The starting design was an 87-residue helical minibinder directed at a steroid delta-isomerase from Alphaproteobacteria.

Target sequence: MTSPDQMVRAVQSYVEAFDKGDPEMVVALFAADATVEDPVGTPPHVGHEAIRAFYTKSMQTGAKLHLDGPVRVAGDTAAFAFHVGFAKPGMQVDVIDLFRFGPDGKVVSMQAFFGPTNMKGF

Starting binder sequence: MTLSVEDVEKFLNRKLTEKEKKIVKIVLKTGKILRMPPDATIAAAISGILIGEYDPKAAIESYVEGAKKRLTEEQWEELKKEIKKQL

A model of the two together, with the target as the first chain:
Amino acid sequence: MTSPDQMVRAVQSYVEAFDKGDPEMVVALFAADATVEDPVGTPPHVGHEAIRAFYTKSMQTGAKLHLDGPVRVAGDTAAFAFHVGFAKPGMQVDVIDLFRFGPDGKVVSMQAFFGPTNMKGF
Amino acid sequence: MTLSVEDVEKFLNRKLTEKEKKIVKIVLKTGKILRMPPDATIAAAISGILIGEYDPKAAIESYVEGAKKRLTEEQWEELKKEIKKQL
């Protein structure tokens, strides 16, 4: 079972991956068959190949993640609020992510909650 | 029910360029075929605009490949026609 500290560290690694522009750091967090639904309501990216492609393209925009409070952890889930800045100034997305962890400490599913009203400066 | 380029323009409070319209039309078509929630479809279209400034092909491929598993062959052919029309 993934501990609260392990879940928080995974979120911190996720944020750091964007700081470094390193999609492999993101992929390493996910189970081999994990899903990324970003935003909620869109087709999920399934498995490491799709997840790598998604985050590689996301990082090309210069995306940087800024936590807006503590990571919340309960059961097998971490939930965290953050905002995304980009290489282009004046653009921001306000997001809440849910990371659900499997028994081996890998993220098995991720959901990013945001809609058009959370996207500013585009 | 049917989203248009103008719906995206309202959220952005600006007109889209011709390149942006091409990406948006493909994303809106995909969302319609998959019956995605309208807000998710618009958010995906806006995201595609940004990614498309760096890699227009990647913006389309990333979104479309994620959708492909959920499409019938008929729906896939319909989407491919829209992609060809815009590119």

Binder helix 3 formed the center of the interface, running from target G41 and P116 across a largely hydrophobic surface that included F86, M91, M119 and F122. Helix 1 lay against target P116 and F122, helix 2 met target P43, and helix 4 reached target P43, P44 and K57. None of the binders was made or assayed, and all structures and binding effects are predictions.

## Step 1: A43N, E53D

Binder A43 rested against target G115 and P116, while binder E53 formed a salt bridge with target K88. The double mutant underperformed the starting design badly in silico. It could not be placed reliably on the target, possibly because asparagine was too large for the space beside target G115.

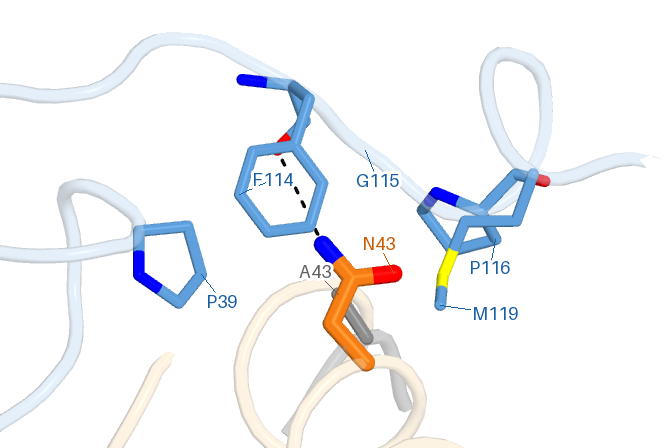
Binder A43N near target G115 and P116, with the old side chain gray, the new one orange and target residues blue. Each close-up shows one of several predicted models, with close polar atoms joined by dashes; only those that persist from model to model count as bonds in the text.

## Step 2: D39L, L50T, A67W

Binder D39 contacted target P116, L50 sat among target T61, F86, M91 and F122, and A67 grazed target P43. These mutations were predicted to be severely damaging. No dependable complex emerged; a small, polar threonine may have served the hydrophobic patch poorly, though its effect was not isolated.

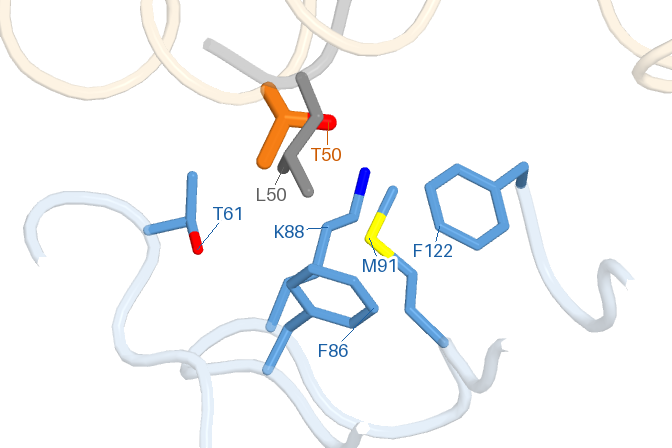
Binder L50T with target T61, F86, M91 and F122.

## Step 3: A40H, A58Y, A67W

The three binder alanines lay against target G41, K57 and, marginally, P43, respectively. Enlarging them together was predicted to diminish binding sharply. The binding mode became uncertain, suggesting that at least one site lacked room for a ring.

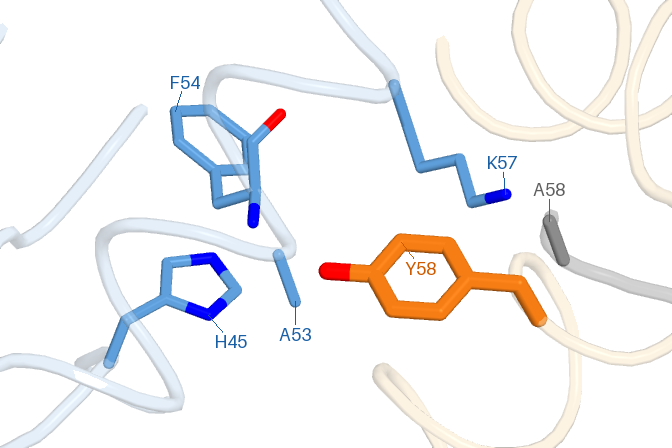
Binder A58Y beside target F54 and K57.

## Step 4: S47Q, Y63F, G66A

All three binder residues made only faint contact: S47 with target F114 and M119, Y63 with target P43, and G66 with target P43 and P44. The variant outperformed the starting design in silico and became the current lead.

Binder Q47 hydrogen-bonded to target D38, A66 settled against target P43, and F63 remained peripheral. Binder E61 also gained a salt bridge to target K57. Glutamine's longer reach and alanine's helix-favoring methyl group could both have contributed.

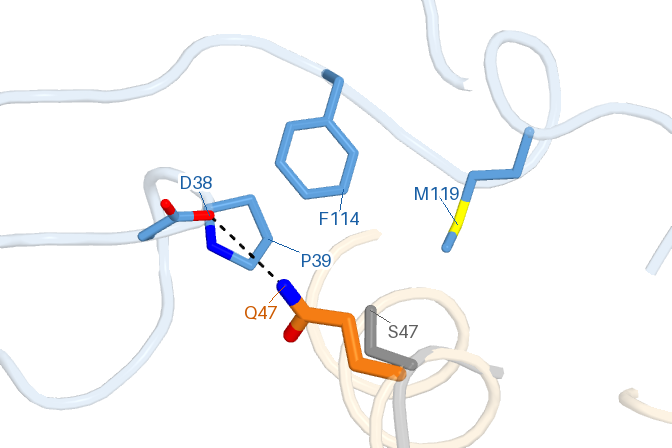
Binder S47Q with target D38, F114 and M119.

## Step 5: R35G, E53M

Binder R35, in a loop, had no persistent target contact, and E53 still paired with target K88. The combination was predicted to boost binding and was carried forward. Binder M53 lay against target M91, and binder Y54 gained a hydrogen bond to the backbone of target K88. Extending the hydrophobic contact probably outweighed an exposed salt bridge, although the contacts revealed nothing about R35G's share.

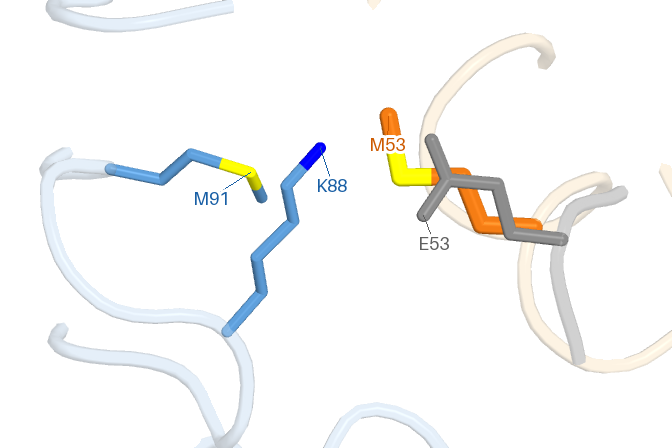
Binder E53M beside target K88 and M91.

## Step 6: F11E, Y54Q, A66D

Binder F11 touched target P116 and T117, Y54 engaged target Q60, T61 and K88, and A66 met target P43. In silico, the variant fell far short of the current lead. Binder E11 still reached target P116 and D66 paired with target K57, but Q54 only brushed target Q60, and Q47 lost its bond to target D38. The new polar contacts apparently could not replace the lost interactions.

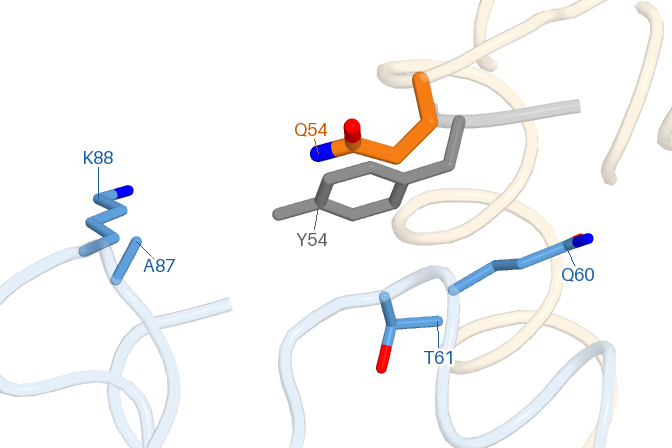
Binder Y54Q with target Q60, T61 and K88.

## Step 7: Q47L, G48L, S62I

Binder Q47 bonded to target D38, G48 had no lasting partner, and S62 touched target F54. The mutations were predicted to be tolerated without a clear gain, and were not kept. Binder L47 lost the hydrogen bond, L48 stayed off the interface, and I62 spread across target A53, F54 and K57. Added contact along helix 4 may have offset losses on helix 3.

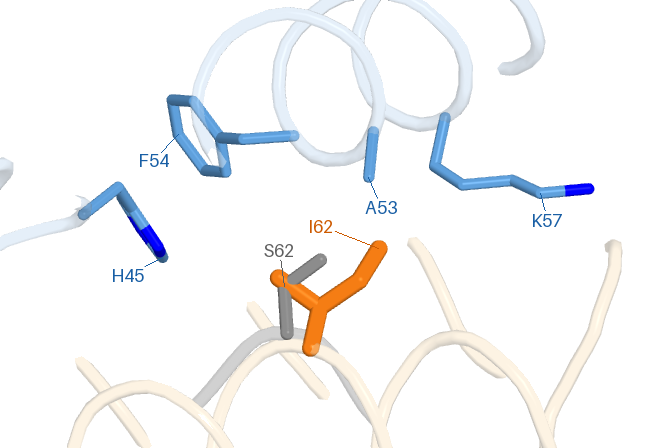
Binder S62I near target A53, F54 and K57.

## Step 8: L12Y, A67V, R70L

Binder L12 leaned on target F122, A67 skimmed target P43, and R70 lay along target P44. A large loss of binding was predicted. Binder Y12 added target M119, and both V67 and L70 met target P43, but the Y54 hydrogen bond and E61 salt bridge of the binder disappeared. The extra bulk may have shifted the binder away from those polar partners.

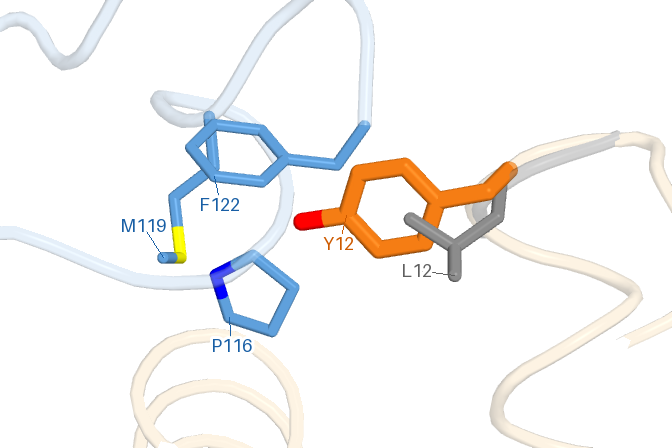
Binder L12Y with target P116, M119 and F122.

## Step 9: F11V, A58G, S62N

Binder F11 covered target P116 and T117, A58 lightly touched target K57, and S62 met target F54. This set was predicted to be advantageous and gave the new current lead.

Binder N62 hydrogen-bonded to the backbone of target A53 and contacted target K57, while V11 and G58 made little contact. Binder Q47 added a bond to the backbone of target D38, and D55 formed a salt bridge with target K57. The richer polar network plausibly explained the gain, though no single mutation could be credited.

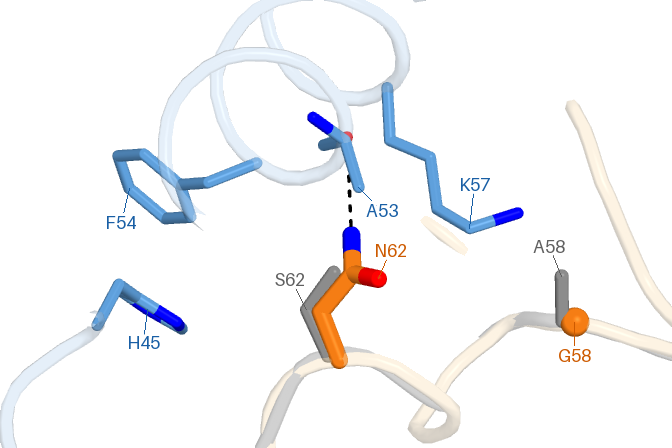
Binder S62N and A58G near target A53, F54 and K57.

## Step 10: I42V, Y54N, N62F

Binder I42 contacted target P116, Y54 spanned target Q60, T61 and K88, and N62 engaged target A53 and K57. The variant greatly underperformed in silico. Binder V42 kept its contact, but N54 scarcely reached target Q60, and F62 moved to target H45 and F54. Losing the tyrosine ring and the hydrogen bonds to the target backbone was a likely cause.

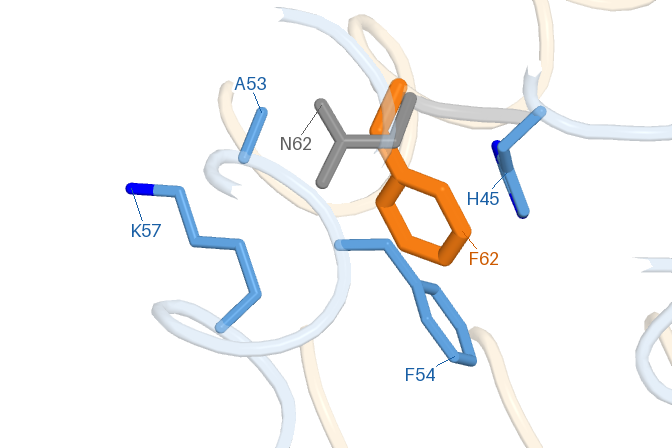
Binder N62F with target H45, A53 and F54.

## Step 11: Y54F, D55N

Binder Y54 lay on target Q60 and T61 and bonded to the backbone of target K88, while D55 paired with target K57. Predicted binding was essentially unchanged, so the current lead stood. Binder F54 kept the ring contacts and added target A87, and N55 hydrogen-bonded to target Q60. Together with steps 6 and 10, this suggested that the ring mattered more than its hydroxyl.

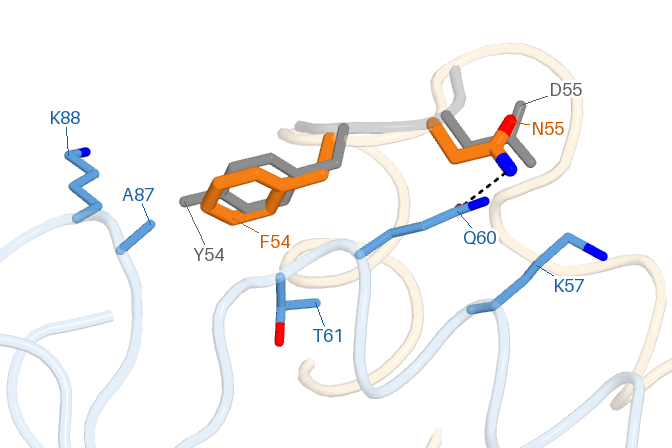
Binder Y54F and D55N near target K57, Q60, T61 and A87.

## Step 12: A44M, I46D, E61R

Binder A44 grazed target T42, I46 nestled against target M119 and F122, and E61 paired with target K57. The changes were predicted to be highly damaging, and no reliable binding mode remained. Placing a carboxylate against a hydrophobic patch, reversing the charge facing a lysine and crowding target T42 were all plausible causes.

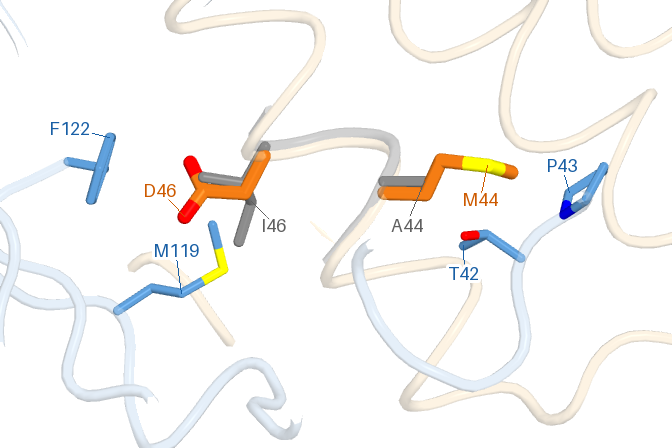
Binder I46D and A44M, overlaid on the earlier design's pose, with target T42, M119 and F122.

## Step 13: A43L, M53L, G58E

Binder A43 sat against target G115, M53 touched target K88 and M91, and G58 brushed target K57. The mutations were predicted to diminish binding greatly. As in step 1, the binder had no well-defined placement, consistent with a size limit at its position 43, although both variants also altered position 53.

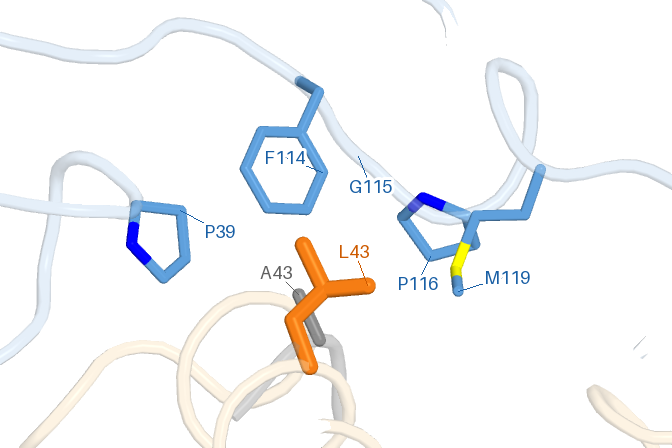
Binder A43L beside target F114, G115 and P116.

## Step 14: V11Y, I51P, N62I

Binder V11 just reached target P116, I51 contacted target K57, and N62 bonded to the backbone of target A53. The current lead outperformed this variant by a wide margin in silico. Binder Y11 met target P116, I62 kept contact without the hydrogen bond, and P51 touched target M91, which L50 and M53 no longer reached. Because I62 had been tolerated in step 7, distortion of helix 3 by proline seemed the likelier cause.

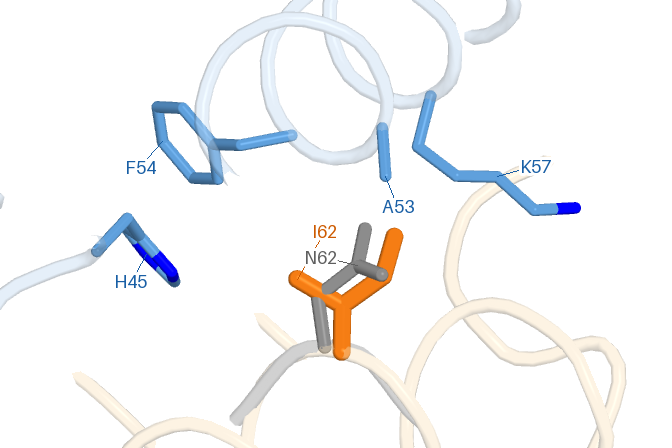
Binder N62I with target A53, F54 and K57.

## Step 15: D39W, A40Y, A67W

Binder D39 and A40 rested on target P116 and G41, respectively, with A67 at the edge of target P43. Three aromatic replacements were predicted to be very damaging. No credible complex formed, probably through crowding; the same had happened with both earlier variants containing A67W.

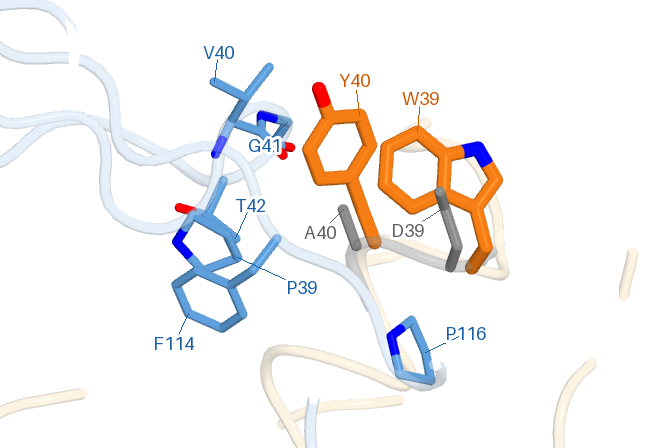
Binder D39W and A40Y, overlaid on the earlier design's pose, near target G41 and P116.

## Step 16: L50I, A67V

Binder L50 contacted target T61, F86, M91 and F122, and A67 lay just within reach of target P43. Although conservative, the pair underperformed heavily in silico. Binder I50 kept the same partners and V67 pressed on target P43, but Q47 lost its bond to the target D38 backbone, and the I51 contact and E61 salt bridge with target K57 vanished. Either β-branched residue may have strained its helix or displaced the binder.

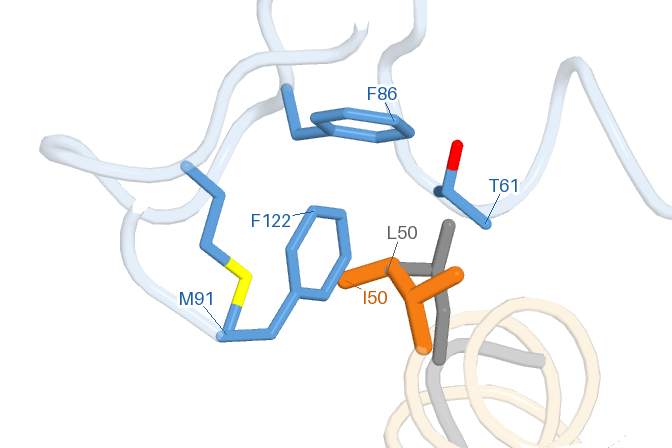
Binder L50I among target T61, F86, M91 and F122.

## The best design and what the target favors

The lead from step 9 was the best overall. It carried F11V, R35G, S47Q, E53M, A58G, S62N, Y63F and G66A, had a confidently modelled interface, and far outperformed the starting design in silico.

Final binder sequence: MTLSVEDVEKVLNRKLTEKEKKIVKIVLKTGKILGMPPDATIAAAIQGILIGMYDPKGAIENFVEAAKKRLTEEQWEELKKEIKKQL

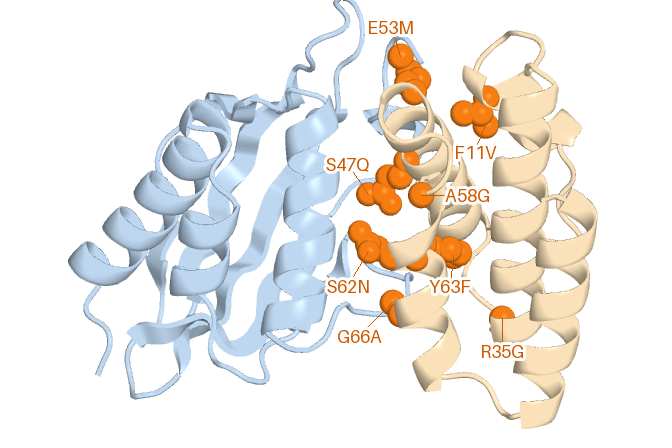
The final complex, with the target pale blue, the binder pale orange and side chains that differ from the start as orange spheres.

The predictions favored a hydrophobic face on binder helix 3, with I46, L50 and M53 covering target F86, M91, M119 and F122, and an aromatic ring at binder position 54 against target Q60 and T61. Around this face they favored amides at binder positions 47 and 62, bonding to target D38 and A53, and acidic residues near target K57. Some of these polar contacts appeared exchangeable, since hydrophobic residues at 47 and 62 were tolerated together.

Small side chains were preferred at binder positions 40, 43, 66 and 67, facing target G41, G115 and P43. Judging from mutations made in combination, the changes to avoid were added bulk at those sites, polar residues at binder positions 46 or 50, loss of the ring at 54, and proline within helix 3.